Mutating a minibinder against the histidine phosphotransfer protein HptB

The target is HptB from Marinagarivorans, possibly a single domain of it: MESVNLGVLAELKELLAEGFEVLVERFILDGQARIDKMQEALSAGSAEVLYAEAHGLKGSSRNVGANLLADYCGQLEAMGHAQNLAGAEPIFSAVVKEFSAVCQALQDFSVA

The starting binder has 64 residues: SSEELRRELRRLIREVEANPGRNEVVYMIIWWAKDALDNPDATDEELEDMIEIFEAIKRKMGLQ

Folding the sequences together gives this model.
């Protein structure tokens, strides 16, 4: 499974032209900030913060066509909503790994 | 100011939403911008980036 839907990216680039690079940069910066906050939330046991940050990253992931990343974020979001963080760490590890792959794919697409 | 940036982004969103024929990609970007507006911690840089994105949409759609 590809980390990003290239069809979505092509539509975004056609719509935004020079603004596409702004969108990619915004996704990367926003996503990293949210991942940092998720790490803090897991360390502190804060289900509310995990819920909020996972929800945000899920949304932005869908917007750039990163459906696998969005799915992992949705799992953390549900755990945060249920206030049950048991088993969250391996899912968070998957989020971190997939986010990195998504960022690489977005940057590769921008150069292509 | 942050309040001025939020007012500008809201105005741009309304402008784009008012034009029938938007595709799914435009709806996704609108969702993202509304999420940023609902976030009290959104930085001025984040709001400015969203404004730039919407200005690009307006140029492509011929809205100005």
């Amino acid at each position: 499974m590809e980390s990003v839907n290239l069809g979505v990216l092509a539509e975004l680039k056609e719509l935004l032209a020079e603004g596409f690079e702004v969108l990619v940069e915004r996704f990367i910066l926003d996503g990293q900030a949210r991942i940092d906050k998720m790490q803090e939330a897991l360390s502190a046991g804060s289900a509310e913060v995990l819920y909020a940050e996972a929800h945000g990253l899920k949304g932005s992931s869908r917007n750039v066509g990163a459906n696998l990343l969005a799915d992992y974020c949705g799992q953390l979001e549900a755990m945060g909503h249920a206030q049950n963080l048991a088993g969250a760490e391996p899912i968070f590890s998957a989020v971190v790994k997939e986010f990195s792959a998504v960022c690489q794919a977005l940057q590769d697409f921008s150069v292509a | 100011s942050s309040e001025e940036l939020r007012r500008e982004l809201r105005r741009l969103i309304r402008e784009v939403e008012a034009n029938p024929g938007r595709n799914e990609v435009v709806y996704m970007i609108i969702w993202w911008a509304k999420d940023a507006l609902d976030n009290p911690d959104a930085t001025d840089e984040e709001l400015e980036d969203m404004i730039e994105i919407f200005e690009a949409i307006k140029r492509k759609m011929g809205l100005q």

The site is a helical surface of the target, where the nonpolar Leu12, Leu15, Leu16, Val22, Leu23 and Phe27 lie alongside Gly59, Ser60 and Asn63. Its charged residues include Glu11, Glu14, Glu18, Arg26, Asp30 and Arg34. The binder meets this surface with its second and third helices.

All structures and changes in binding described here are computer predictions, not laboratory measurements. Each mutant is made from, and compared with, the working design, meaning the best design up to that point.

1. Q: What does alanine in place of Asp35 do in the binder's second helix? A: The mutant is predicted to bind about as tightly as before, and the working design stays as it is. Asp35 forms a salt bridge with the target's Arg34, whereas alanine makes no lasting contact. The bridge seems to add little, perhaps because pairing two charges also costs them favorable contact with water.

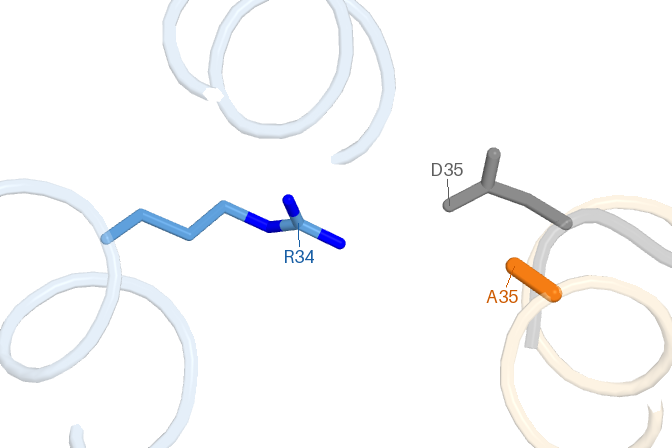
Alanine (orange) in place of the binder's Asp35 (gray), with the target's Arg34 in blue. Dashes in these pictures mark polar contacts in a single prediction; the text counts only contacts that most of the models share.

2. Q: How does arginine in place of Lys60 fare in the binder's third helix? A: Predicted binding is essentially unchanged, so lysine stays. Lysine rests against the target's Glu14 and Leu15, while arginine hydrogen-bonds to the backbone of target Glu14 and lies against Leu15 and Ala17. Elsewhere, binder Val25 loses target Glu11 and binder Ile29 loses target Leu12, which may offset the new bond.

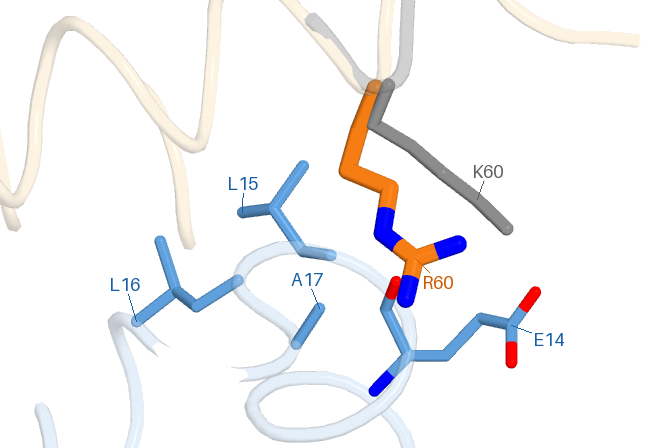
Arginine in place of the binder's Lys60, with target residues Glu14, Leu15, Leu16 and Ala17.

3. Q: What follows from alanine in place of Ile53, also in the binder's third helix? A: This mutant is predicted to bind far more weakly and is set aside. Isoleucine sits among the target's Leu16, Val22 and Leu23, and alanine's single methyl group probably leaves that hydrophobic patch poorly filled. The mutant cannot be placed reliably on the target, so its own contacts are unknown.

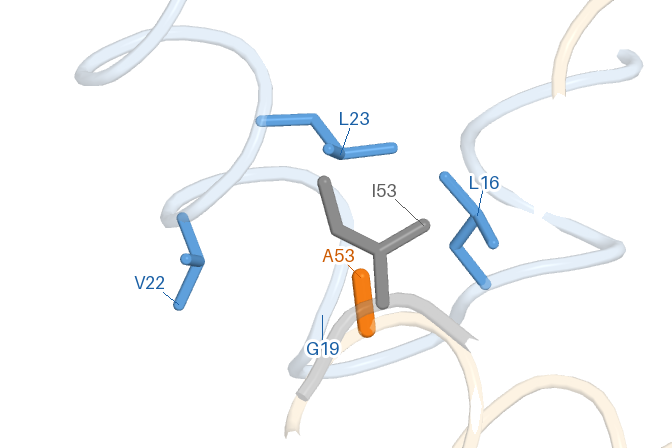
Alanine in place of the binder's Ile53, shown with the target's Leu16, Gly19, Val22 and Leu23.

4. Q: What happens with methionine in place of Glu45 in the binder's third helix? A: The prediction is for much the same binding, and the mutation is not kept. Glutamate has no consistent contact with the target, and methionine only grazes the target's Arg26 and Leu29. The position appears too peripheral for a nonpolar side chain to bury much surface.

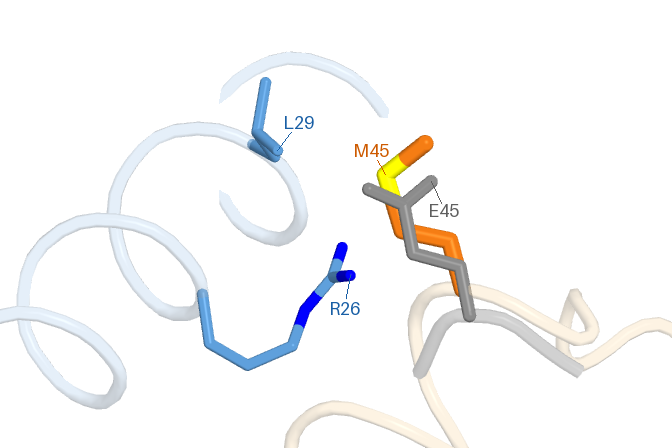
Methionine in place of the binder's Glu45, with the target's Arg26 and Leu29.

5. Q: And alanine in place of the binder's neighboring Glu46? A: It is predicted to bind more tightly and becomes the working design. Glutamate lies against the target's Arg26 but also near the target's Asp30, another negative charge. Alanine keeps the Arg26 contact without that charge, so relief of repulsion is a likely explanation. Binder Asp41 also gains a salt bridge with target Lys37, while binder Asp49 stops nestling against target Arg26 but keeps its salt bridge to it.

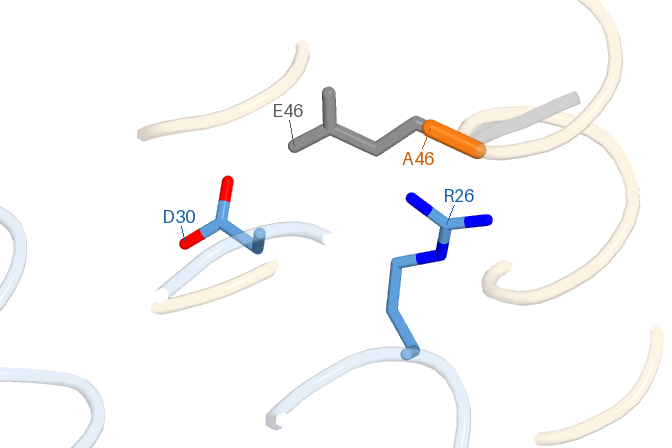
Alanine in place of the binder's Glu46, with the target's Arg26 and Asp30.

6. Q: What is the effect of methionine in place of Trp32 in the binder's second helix? A: The mutant is predicted to bind more weakly, so tryptophan remains. Its broad ring system reaches the target's Leu23, Arg26, Phe27, Ser60 and Asn63, of which methionine retains only Leu23 and Asn63. A slim, flexible chain apparently cannot cover the same surface, even though it is hydrophobic.

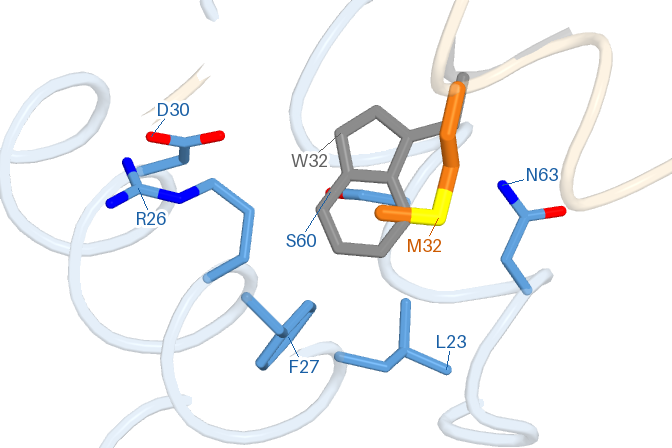
Methionine in place of the binder's Trp32, with target Leu23, Arg26, Phe27, Asp30, Ser60 and Asn63.

7. Q: How does the binder respond to asparagine in place of Lys60? A: It is predicted to bind about equally well, and lysine is retained. Lysine's contacts with the target's Glu14 and Leu15 give way to hydrogen bonds with the backbone of target Leu15 and Leu16, with Leu15 still in close contact. Such bonds may simply replace ones made with water, yielding little net gain.

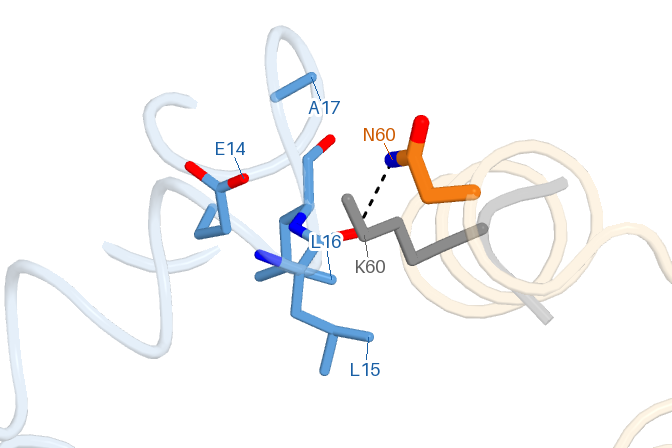
Asparagine in place of the binder's Lys60, with the target's Glu14, Leu15, Leu16 and Ala17.

8. Q: What about glutamate in place of the binder's Asp35? A: Predicted binding hardly moves, leaving the working design as it is. The longer side chain keeps the negative charge, yet only brushes the target's Arg34 instead of forming a salt bridge. The bridge between binder Asp41 and target Lys37 disappears too, which suggests that neither pairing contributes much.

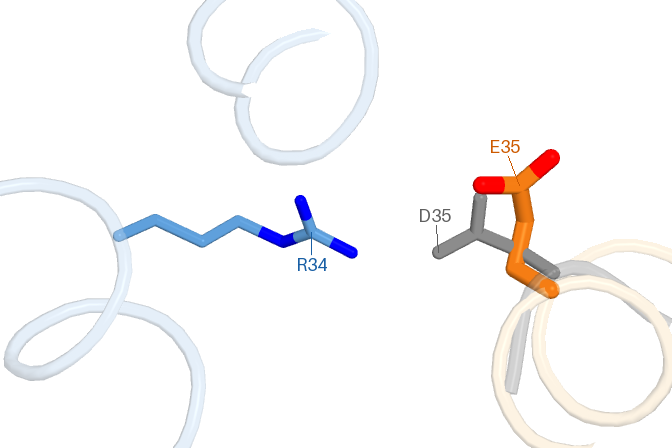
Glutamate in place of the binder's Asp35, shown with the target's Arg34.

9. Q: What does phenylalanine in place of Asp49 do in the binder's third helix? A: The result is predicted to bind much more weakly and is discarded. Aspartate touches the target's Val22 and forms a salt bridge with its Arg26. Phenylalanine removes the charge and adds a bulky ring, and either could be responsible. No dependable bound arrangement emerges for the mutant to help tell them apart.

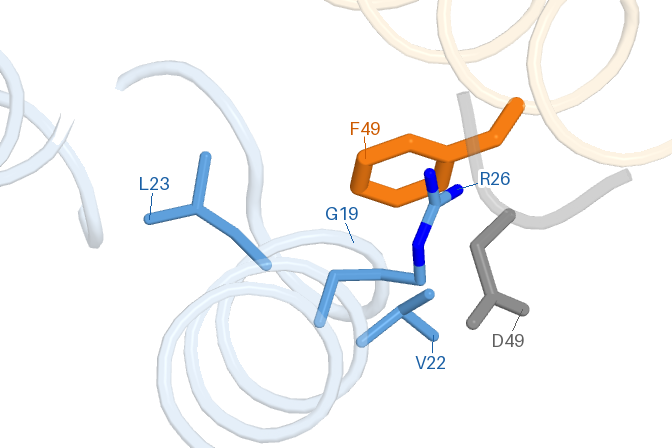
Phenylalanine in place of the binder's Asp49, with target Gly19, Val22, Leu23 and Arg26.

10. Q: How does leucine in place of Val25 fare in the binder's second helix? A: Tighter binding is predicted, and the mutation joins the working design. Both side chains contact the target's Glu11 and Leu12, though the longer leucine may fit them more snugly. Elsewhere, binder Trp31 gains target His55 and binder Asp49 settles back against target Arg26, while binder Ile29 loses target Leu12 and binder Asp41 loses its bridge to target Lys37. These mixed shifts do not single out a cause.

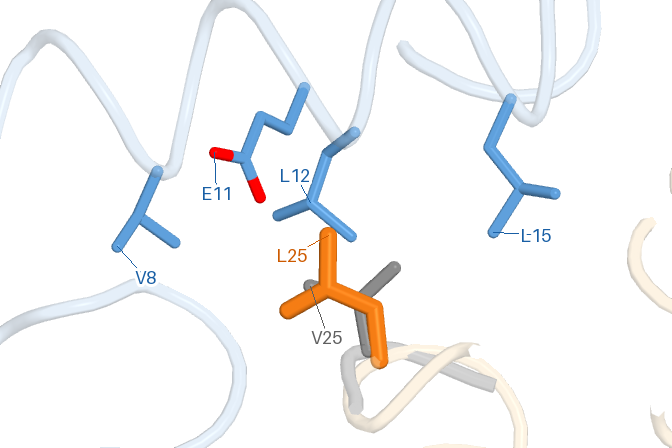
Leucine in place of the binder's Val25, with the target's Val8, Glu11, Leu12 and Leu15.

11. Q: What comes of lysine in place of Glu52 in the binder's third helix? A: No real change in binding is predicted, and glutamate stays. Glutamate lies against the target's Val22, which lysine scarcely reaches, and binder Trp31 loses its contact with target His55. Since even reversing the charge makes little difference, this side chain probably has a minor role.

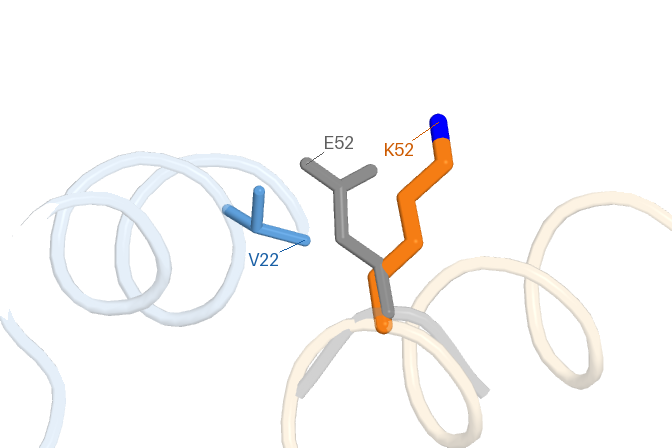
Lysine in place of the binder's Glu52, with the target's Val22.

12. Q: With Leu25 now in the binder, what does methionine in place of Trp32 do? A: Again the mutant is predicted to bind more weakly, and it is dropped. Of tryptophan's target partners, Leu23, Arg26, Phe27, Ser60 and Asn63, methionine holds only Leu23. Binder Ile29 also loses target Leu23, and binder Asp49 fits less closely against target Arg26. The same outcome in two backgrounds strengthens the case for the large ring.

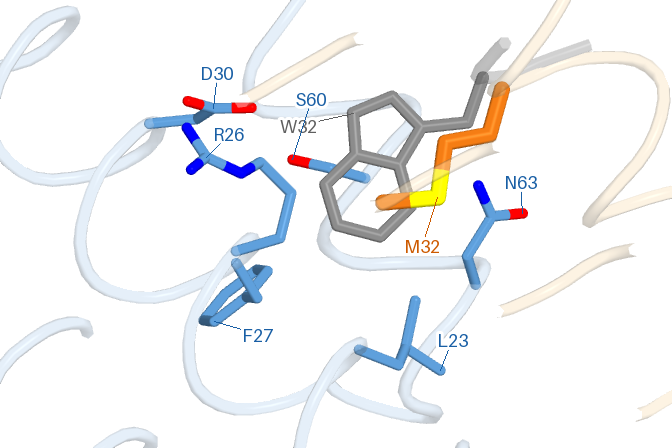
Methionine in place of the binder's Trp32, shown with target Leu23, Arg26, Phe27, Asp30, Ser60 and Asn63.

13. Q: What happens with methionine in place of the binder's Ile53? A: Far weaker binding is predicted, so isoleucine is kept. Both residues contact the target's Leu16, Val22 and Leu23, so these partners alone do not explain the drop. Elsewhere, binder Ile29 loses target Leu23, binder Asp49 sits less snugly on target Arg26, and binder Glu45 approaches the like-charged target Glu25. Taken with the alanine mutant, this suggests that isoleucine's branched shape matters as well as its hydrophobic bulk.

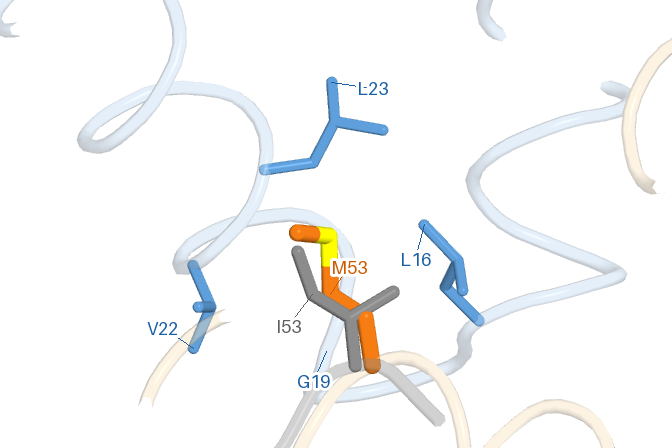
Methionine in place of the binder's Ile53, with target Leu16, Gly19, Val22 and Leu23.

14. Q: What is the effect of glycine in place of Met28 in the binder's second helix? A: This mutant is predicted to bind more tightly and takes over as the working design. Methionine leans on the target's Arg62 and Asn63, and its backbone hydrogen-bonds to Asn63. Glycine keeps only that bond. The binder's Trp31, Trp32 and Asp49 also lose close packing with the target's His55, Asn63 and Arg26, respectively. These losses do not account for the gain, although removing the side chain might ease crowding.

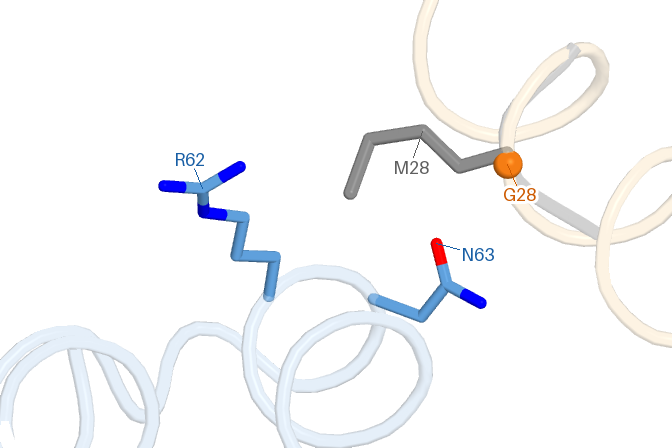
Glycine in place of the binder's Met28, with the target's Arg62 and Asn63.

15. Q: How does tryptophan in place of Ala46 fare in the binder's third helix? A: It is predicted to bind more weakly, and alanine stays. Both residues rest against the target's Arg26, so the large ring finds no additional partner. With alanine favored over both glutamate and tryptophan, a small, uncharged side chain seems to suit this spot.

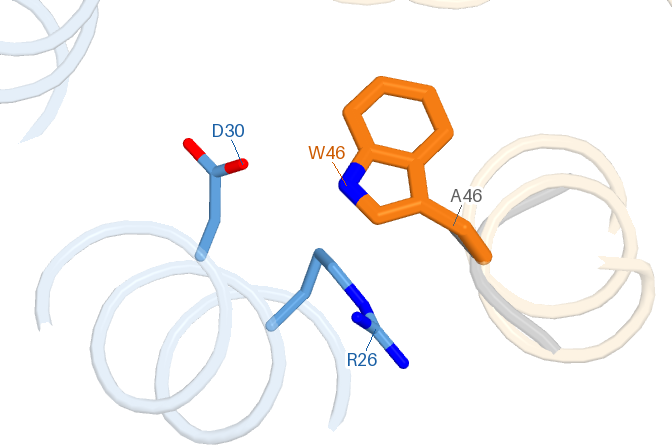
Tryptophan in place of the binder's Ala46, with the target's Arg26 and Asp30.

16. Q: What about asparagine in place of the binder's Glu45? A: Binding is predicted to stay about level, and the mutation is not carried forward. Old and new side chains alike make only glancing contact with the target's Arg26. As with methionine here, removing the charge has little effect, consistent with a position on the fringe of the interface.

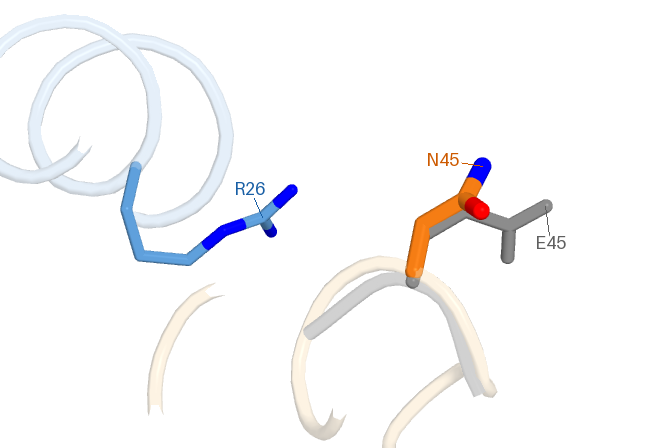
Asparagine in place of the binder's Glu45, shown with the target's Arg26.

17. Q: What does arginine in place of Asn23 do in a loop of the binder? A: The mutant is predicted to bind more weakly and is left behind. Asparagine just skims the target's Glu11. Arginine extends toward the target's Glu11, Glu14 and Leu15, but touches them lightly and forms no salt bridge. Meanwhile binder Ile57 loses target Leu15, and binder Glu45 comes near the negative target Glu25. The longer side chain may disturb the binder's seating without gaining a firm charge pair.

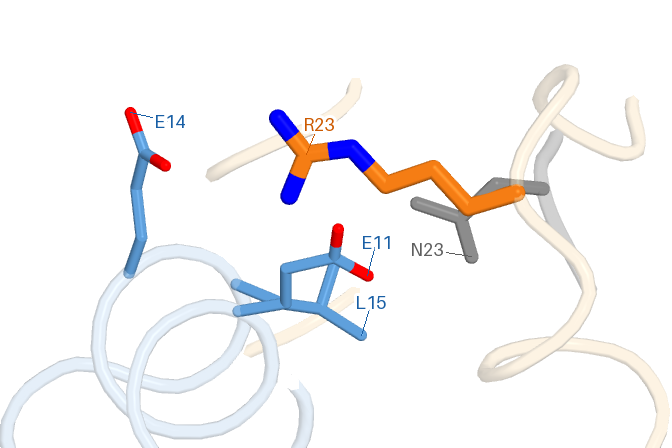
Arginine in place of the binder's Asn23, with target Glu11, Glu14 and Leu15.

18. Q: What comes of histidine in place of the binder's Lys60? A: Predicted binding is much the same, so lysine remains. Histidine preserves the contacts with the target's Glu14 and Leu15 and adds a hydrogen bond to the backbone of that glutamate. As with arginine and asparagine, bonding to the target's backbone from here brings no evident advantage.

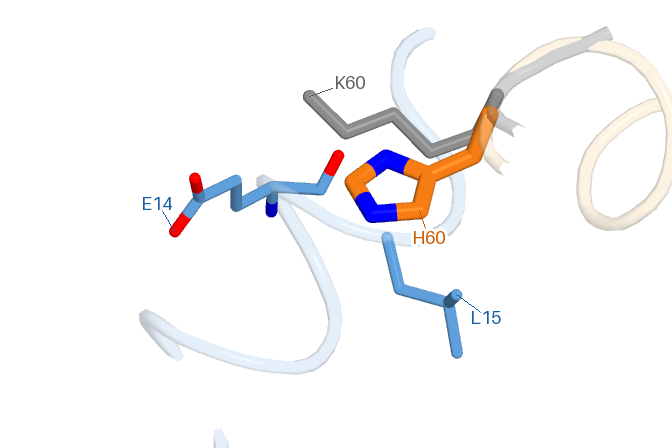
Histidine in place of the binder's Lys60, with target Glu14, Leu15, Leu16 and Ala17.

The best design overall carries leucine in place of Val25, glycine in place of Met28 and alanine in place of Glu46. It is predicted to bind far more tightly than the starting binder, and its interface is modelled with confidence.

Its sequence is: SSEELRRELRRLIREVEANPGRNELVYGIIWWAKDALDNPDATDEALEDMIEIFEAIKRKMGLQ

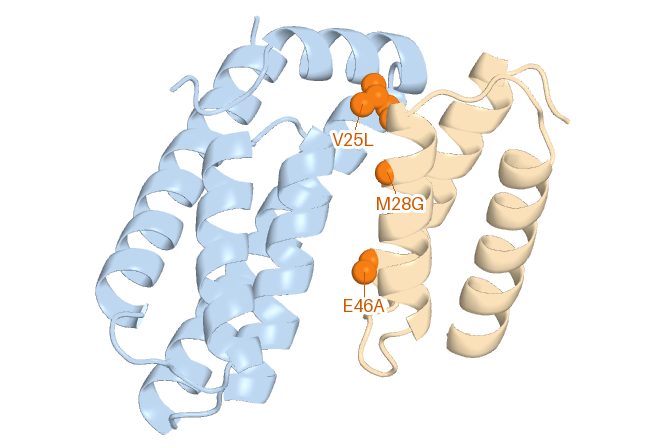
The whole final complex, with the target in pale blue, the binder in pale orange and the side chains that differ from the start as orange spheres.

What, then, does this target want from a binder? The predictions favor a closely fitted hydrophobic center, with the binder's branched Ile53 against target Leu16, Val22 and Leu23, and the binder's broad Trp32 across target Leu23, Arg26, Phe27 and Ser60. They also favor keeping binder Asp49, paired with target Arg26, although phenylalanine is the only alternative tried. The binder's Val26, Ile29, Trp31, Ala56 and Ile57 extend the nonpolar contact, and its Arg59 pairs with target Glu18, but their importance is untested.

Around that center, the predictions favor leucine at binder position 25, glycine at 28, where the backbone bonds to target Asn63, and a small neutral residue at 46, near target Asp30. Binder positions 35, 45, 52 and 60 tolerate the replacements tried. The choices they count against in the binder are alanine or methionine at 53, methionine at 32, phenylalanine at 49, glutamate or tryptophan at 46, and arginine at 23.